# Interface mutations in a minibinder against an Odoribacteraceae sigma-24 subunit

The target was an ECF-subfamily RNA polymerase sigma-24 subunit from Odoribacteraceae. The binding site lay mainly on helices in the C-terminal half of the chain shown.

Target sequence: MNKEILFEDIRCGNLSAFEALFRQYYPSMCVIAGKLVANREVAEDIVQDVFIRLWEKKAEYDKIPDFRTFLYVAVRNLCYNYLRDKKKTIDFSQIELSDKQLSFQEQLIQEETYRLISNAIAELPVQSGKIMRLALEGKQNKEISEILGIAVTTVKTLKYNALKMLKNSLKGYFPVLLYILFRKK

Starting minibinder, 69 residues: MSFDPYEVALLLFRSIVEEFKSGDNFEDQFEAFKDIHDPDKEEFKSLRGVDSDEELDEKLREIFEFLRQ

In silico complex, binder last:
């Protein structure tokens, strides 16, 4: 019963694939939204709106590597937008989510984002993957050159090509990656 | 070997911003930055926790300035 839903089918307009996606994730996303906004009807409207937007804009994504993470982030952000609008008329100290609830949801996003990134790096050519792993550890191009025994100019070229490949493979996830930068800035 | 998603995002977006520095003024570079990372700004404003185009532009400008350092 756990057939994998291929985003390519949805992107090409396969309504049955989209219906399967909706049936698989709609209930869990409504539970998540309901916990955030404390209003079942609003939660259901938000989740429905996320799926409508995905269907209308499906051709604009190259791929969505992890539907759960994509949907969760979209739902969470719409819930936060709803709560922000409501807070303009209500005391914020009375409506804030618990720190524990936010921490758990943030950990879930980070774990799924890590998997997506790890898979994208694993799909790189072997040498490019080694260079990216060292760069993410904070190694400079000269250090990478010394460790791998290749010219610094070769490191620069392979690193540029690897980043170009990651740009293409993670394009559908750029909003989540940008959100991560917003948080840590 | 674990990867920090923040470090990946930082490295990726700095690489993108670096491609825009050749000769253009800041405003032209910023417009190019906005066009590449989010082709449907209306759909994804909610993902950033903003509720207006002006607020999204302000946050994107802050990030763009940070990435250029």
């Amino acid at each position: 019963m756990n057939k994998e839903i291929l985003f390519e089918d949805i992107r090409c307009g396969n309504l049955s694939a989209f219906e399967a996606l909706f049936r698989q994730y709609y209930p869990s996303m409504c539970v998540i939204a309901g916990k955030l906004v404390a209003n079942r009807e609003v939660a259901e409207d938000i989740v429905q709106d996320v799926f409508i937007r995905l269907w209308e804009k499906k051709a604009e994504y190259d791929k969505i590597p992890d539907f759960r993470t994509f949907l969760y982030v979209a739902v969470r952000n719409l819930c936060y937008n709803y709560l922000r609008d409501k807070k303009k008329t209500i005391d914020f100290s009375q409506i804030e989510l618990s720190d524990k609830q936010l921490s758990f949801q943030e950990q879930l996003i980070q774990e799924e984002t890590y998997r997506l990134i790890s898979n994208a790096i694993a799909e790189l050519p072997v040498q490019s993957g080694k260079i990216m792993r060292l760069a993410l550890e904070g190694k400079q191009n000269k250090e990478i050159s010394e460790i791998l025994g290749i010219a610094v100019t070769t490191v620069k070229t392979l690193k540029y090509n690897a980043l170009k490949m990651l740009k293409n493979s993670l394009k559908g996830y750029f909003p989540v990656l940008l959100y991560i930068l917003f948080r840590k800035k | 070997m674990s990867f920090d998603p923040y470090e990946v995002a930082l490295l990726l977006f700095r690489s993108i911003v670096e491609e825009f520095k050749s000769g253009d003024n800041f405003e032209d570079q910023f417009e190019a930055f906005k066009d590449i990372h989010d082709p449907d700004k209306e759909e994804f404003k909610s993902l950033r926790g903003v509720d207006s185009d002006e607020e999204l532009d302000e946050k994107l400008r802050e990030i763009f300035e940070f990435l250029r350092q």

All structures and outcomes described here were computed, and none was measured in a binding experiment. Each mutant was built on, and compared with, the best binder design up to that point, termed the baseline.

## 1. F13I and E62W

Binder Phe13, in helix 1, lay against target Phe174, Leu177, Leu178 and Leu181, while binder Glu62, in helix 4, formed a salt bridge with target Lys185. The double mutation was predicted to destabilize the complex. The mutant could not be placed reliably on the target, and the two effects could not be separated.

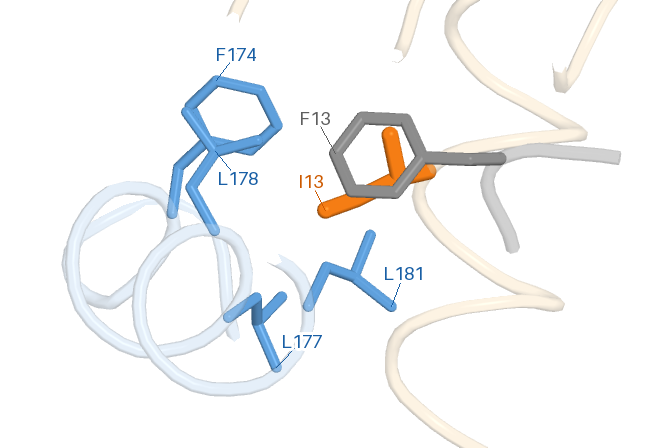
F13I beside target Phe174, Leu177, Leu178 and Leu181, with the old side chain gray, the new one orange and target residues blue. In every panel, a dashed line is a polar contact in that particular model; the description keeps to bonds found in a majority of the models.

## 2. H37F

His37, in binder helix 2, touched target Phe174 and Leu178. The mutation was predicted to boost binding and entered the baseline. Phenylalanine kept both partners, and its nonpolar ring probably suited them better than the polar imidazole.

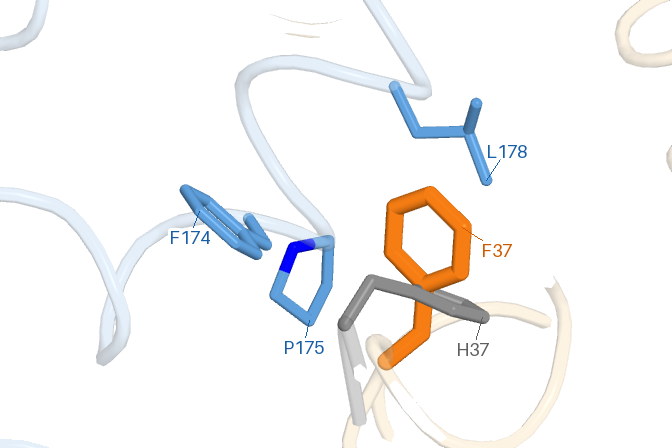
H37F with target Phe174, Pro175 and Leu178.

## 3. L11V and I16T

In binder helix 1, Leu11 contacted target Leu163, and Ile16 contacted target Lys167 and Phe174. This mutant was expected to be a weaker binder and was set aside. Val11 reached target Leu136 and Leu163, while Thr16 hydrogen-bonded to Lys167 but left Phe174. Lost nonpolar packing may have outweighed the new bond, although neither mutation was tested alone.

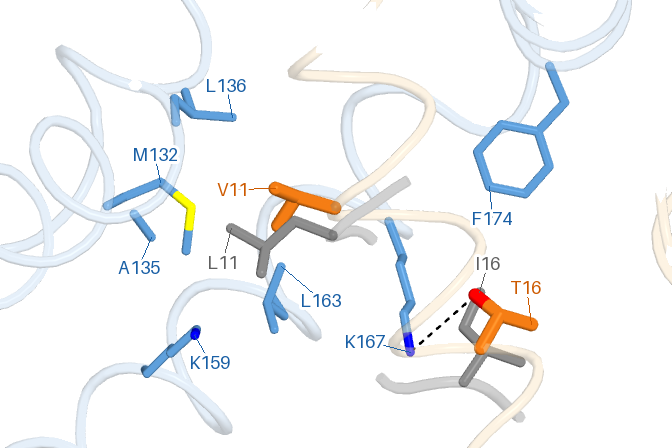
L11V and I16T with target Leu136, Leu163, Lys167 and Phe174.

## 4. R48F

Arg48, in binder helix 3, only grazed target Tyr179. Its replacement was predicted to stabilize the complex greatly and was carried forward. Phe48 rested against target Tyr179 and Phe182, and binder Leu47 gained contacts with target Pro175 and Val176. A ring likely covered this aromatic patch better than a flexible, charged side chain.

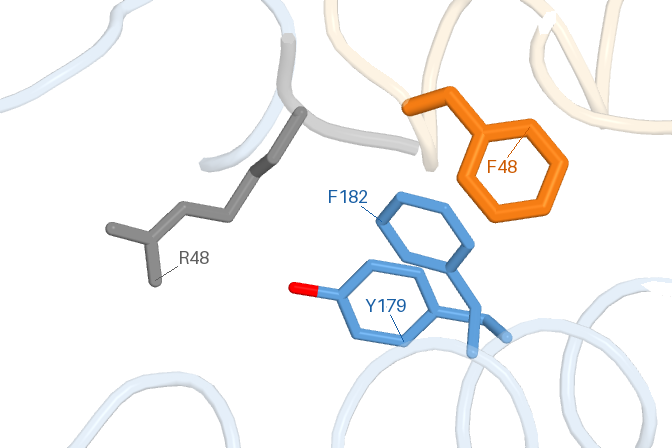
R48F with target Tyr179 and Phe182, the old binder superposed on the new pose.

## 5. D40P

Asp40, in a binder loop, lay against target Pro175. Proline here was expected to hurt, and the baseline stood. Pro40 made no consistent target contact, and binder Leu47 lost target Val176. Proline's restricted backbone may have shifted the loop leading into helix 3.

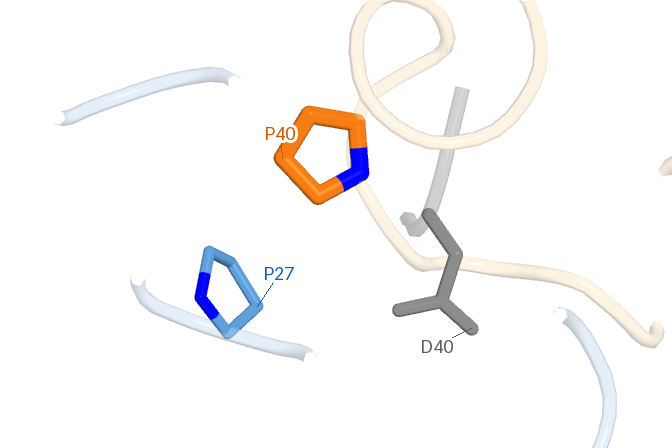
D40P with target Pro27, the old binder superposed on the new pose.

## 6. E7D

Glu7, in binder helix 1, made marginal contact with target Leu136. The mutation was predicted to diminish binding and was dropped. Asp7 remained just as peripheral, and binder Leu47 lost target Val176. These contacts offered no clear explanation.

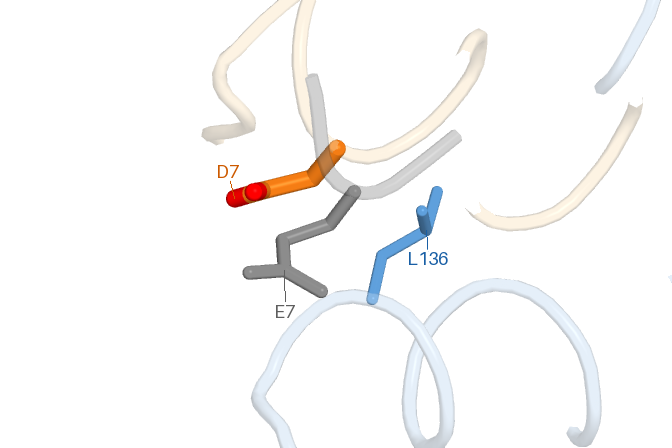
E7D with target Leu136.

## 7. F13W and L60V

Binder Phe13 sat among target Phe174, Leu177, Leu178 and Leu181, whereas binder Leu60, in helix 4, only brushed Leu178. Together the mutations were predicted to destabilize the complex severely, and neither was kept. Trp13 retained the same partners, Val60 had no stable target contact, and binder Phe37 lost target Phe174. The larger indole may have crowded its neighbors, but L60V could also have loosened the binder's core.

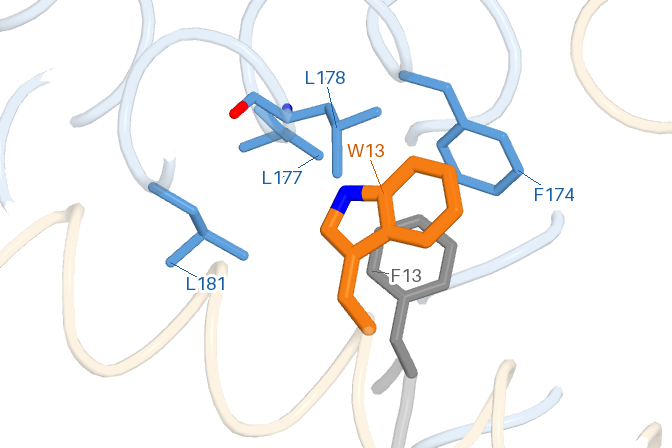
F13W with target Phe174, Leu177, Leu178 and Leu181.

## 8. F13I

Binder Phe13, which touched target Phe174, Leu177, Leu178 and Leu181, was next mutated alone. The mutant was expected to be a much weaker binder and was discarded. No reliable binding pose emerged, suggesting that the smaller, β-branched isoleucine could not replace the ring.

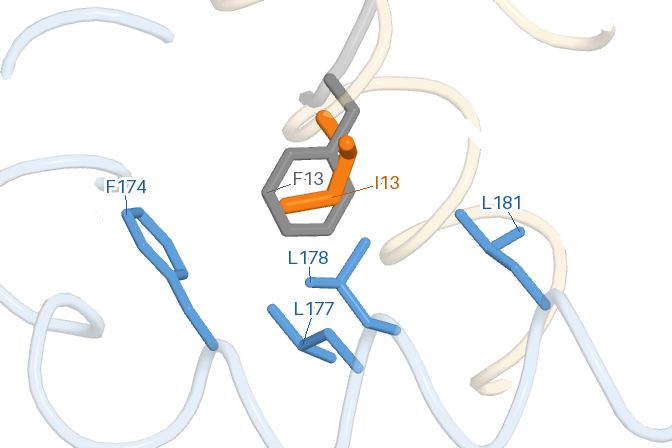
F13I with target Phe174, Leu177, Leu178 and Leu181.

## 9. F13L

Leucine took the place of binder Phe13 in the same hydrophobic cluster. This was predicted to diminish binding sharply, so phenylalanine stayed. Leu13 reached only target Leu178. Binder Pro5 gained target Gln110, but binder Leu12 lost target Lys167, and binder Glu62 lost its salt bridge. Hydrophobicity alone apparently did not suffice without the reach and flat shape of the phenyl ring.

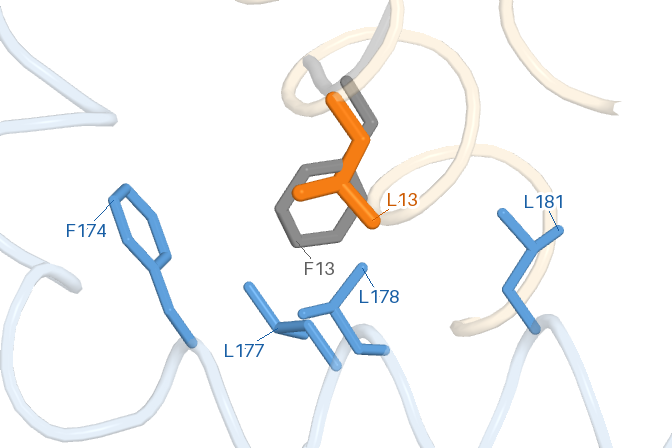
F13L with target Phe174, Leu177, Leu178 and Leu181.

## 10. I63F

Ile63, in binder helix 4, contacted target Leu178 and Phe182. The mutation was expected to hurt considerably and was not retained. Phe63 kept both partners and added target Leu181, so lost contacts did not explain the result. The rigid ring may have been too bulky for the space.

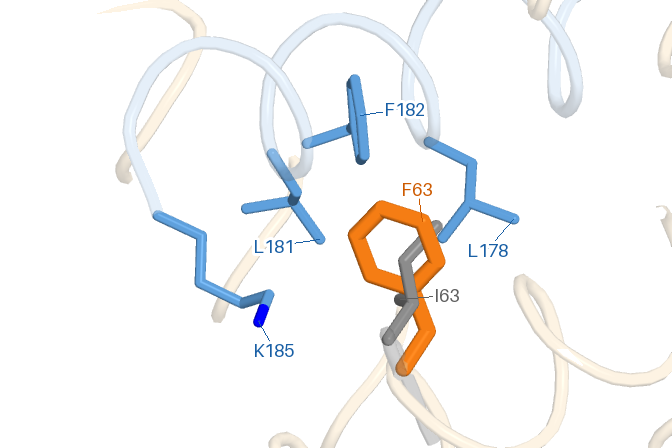
I63F with target Leu178, Leu181, Phe182 and Lys185.

## 11. M1P and F44L

Binder Met1 made a backbone hydrogen bond to target Tyr114 and touched target Ile121 and Arg133. Phe44, in binder helix 3, lay on target Pro175 and Leu178. The double mutant was expected to be a stronger binder and became the baseline. Pro1 rested against Tyr114, and Leu44 kept the partners of Phe44. A stiffer terminus or a better fit in helix 3 might have contributed, but neither mutation could be credited individually.

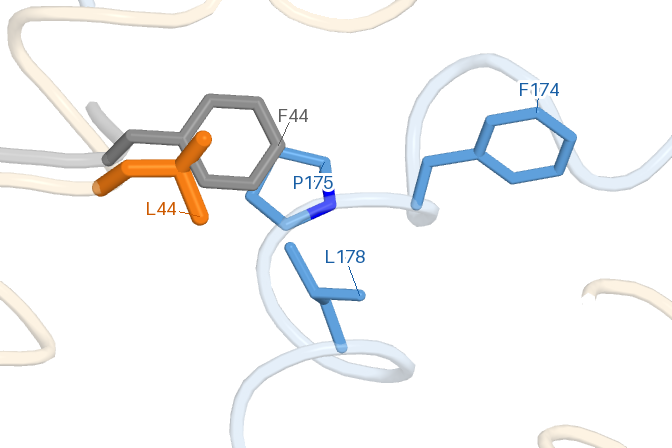
F44L with target Phe174, Pro175 and Leu178.

## 12. L47F

Leu47, in binder helix 3, touched target Pro175 and Tyr179. Phenylalanine was predicted to destabilize the complex and was not adopted. It kept those contacts and added target Val176, which left the result unexplained, although a ring may have fitted less comfortably than leucine.

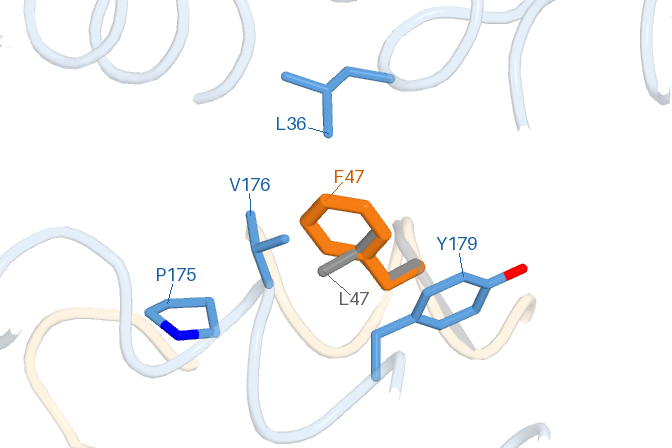
L47F with target Leu36, Pro175, Val176 and Tyr179, the old binder superposed on the new pose.

## 13. Y6E

Tyr6, in binder helix 1, lay along target Leu181 and Lys184. The mutation was predicted to diminish binding, and tyrosine was retained. Glu6 instead touched target Ile180 and formed a salt bridge with target Arg183. Among other shifts, binder Glu42 paired with target Arg68, while binder Phe48 and Lys59 lost target Leu178 and Phe182, respectively. The new charge pairs apparently did not repay the lost packing.

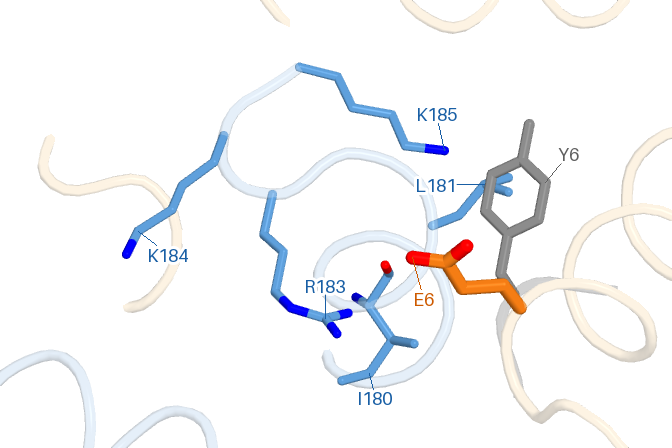
Y6E with target Ile180, Leu181, Arg183, Lys184 and Lys185.

## 14. I63L

Binder Ile63, which rested on target Leu178 and Phe182, was exchanged for its isomer. Predicted binding was essentially unchanged, and the baseline kept isoleucine. Leu63 held both contacts and added target Leu181 and Lys185. Taken with I63F, this suggested that a medium-sized aliphatic side chain mattered more here than extra contacts.

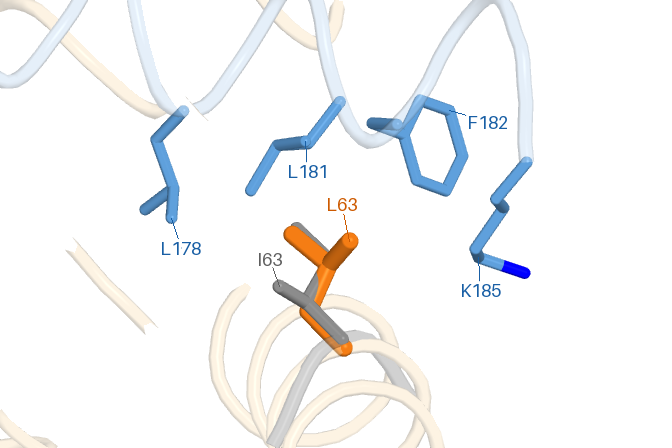
I63L with target Leu178, Leu181, Phe182 and Lys185.

## 15. L12Q

Leu12, in binder helix 1, contacted target Leu166 and Lys167. Glutamine was expected to hurt and was not carried forward. Gln12 hydrogen-bonded to the target backbone at Leu163 and Lys167 and touched target Lys167 and Phe174. However, binder Ser15 and Glu19 lost their polar links to Lys167, and binder Ile36 lost Phe174. Burying an amide and disturbing these neighbors probably cost more than the new bonds supplied.

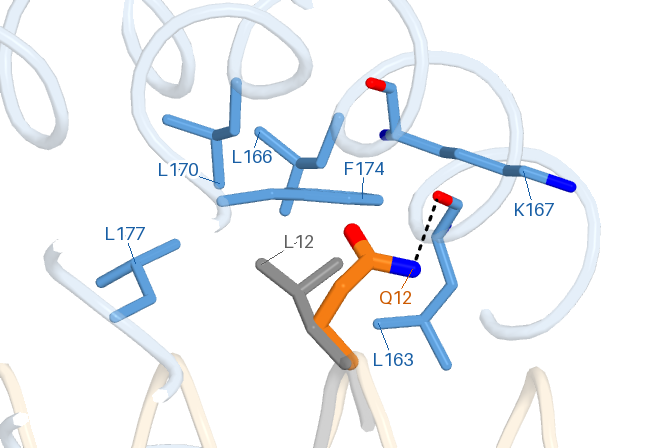
L12Q with target Leu163, Leu166, Lys167 and Phe174.

## 16. F13I

This mutation was repeated on the baseline that now included M1P and F44L, where binder Phe13 still met target Phe174, Leu177, Leu178 and Leu181. It was predicted to destabilize the complex greatly and was rejected. Ile13 retained only Phe174 and Leu181, while binder Phe3, Pro5 and Leu12 lost target Ile117, Tyr114 and Lys167, respectively. The ring thus appeared to help seat the whole of helix 1.

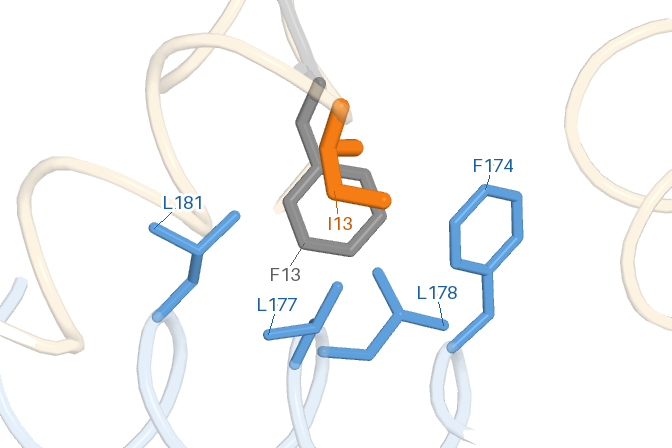
F13I among target Phe174, Leu177, Leu178 and Leu181.

## 17. A9V

Ala9, in binder helix 1, sat against target Leu177 and Leu181. The mutant was expected to be a weaker binder, leaving the baseline unchanged. Val9 kept both partners, but binder Leu11 moved from target Leu136 to Leu163, and binder Pro39 and Glu43 gained hydrogen bonds to target Arg68 and Ser28. Valine's added bulk or lower helix propensity may have been responsible.

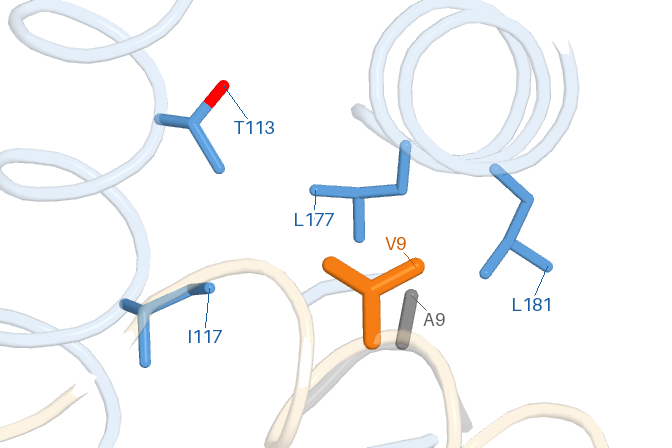
A9V with target Thr113, Ile117, Leu177 and Leu181.

## Final design and target preferences

The best design was mutant 11, which carried M1P, H37F, F44L and R48F and was expected to be a much stronger binder than the starting design. Its interface was modelled with confidence.

Final sequence: PSFDPYEVALLLFRSIVEEFKSGDNFEDQFEAFKDIFDPDKEELKSLFGVDSDEELDEKLREIFEFLRQ

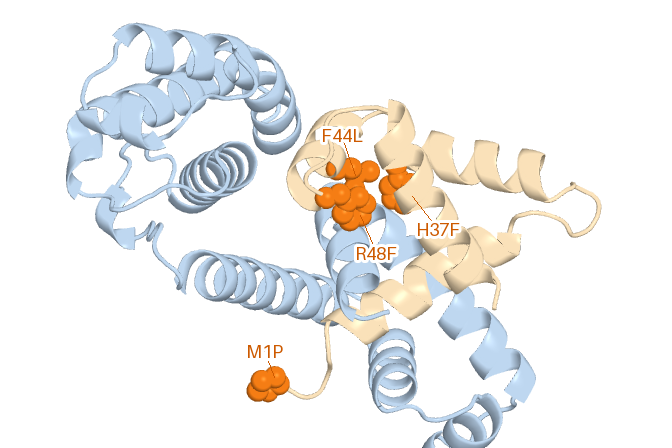
The final complex, with the target pale blue, the binder pale orange and side chains that differ from the start as orange spheres.

The predictions favored a closely fitted nonpolar surface against the target helix spanning Phe174 to Phe182. On the binder, this meant phenylalanine at position 13, where smaller aliphatic residues were very costly, and at positions 37 and 48, where it outperformed polar or charged residues. They also favored a small alanine at 9, leucine at 12 and 47, tyrosine at 6, and isoleucine or leucine at 63. Binder Pro1 and Leu44 were supported only as a pair, as was keeping Leu11 and Ile16.

The predictions disfavored added bulk at binder positions 9, 47 and 63, proline at 40 and, for unclear reasons, aspartate at 7. They likewise disfavored trading the packing at positions 6 and 12 for salt bridges or hydrogen bonds. Against this target, matching a side chain's size and polarity to its patch appeared to matter more than adding contacts.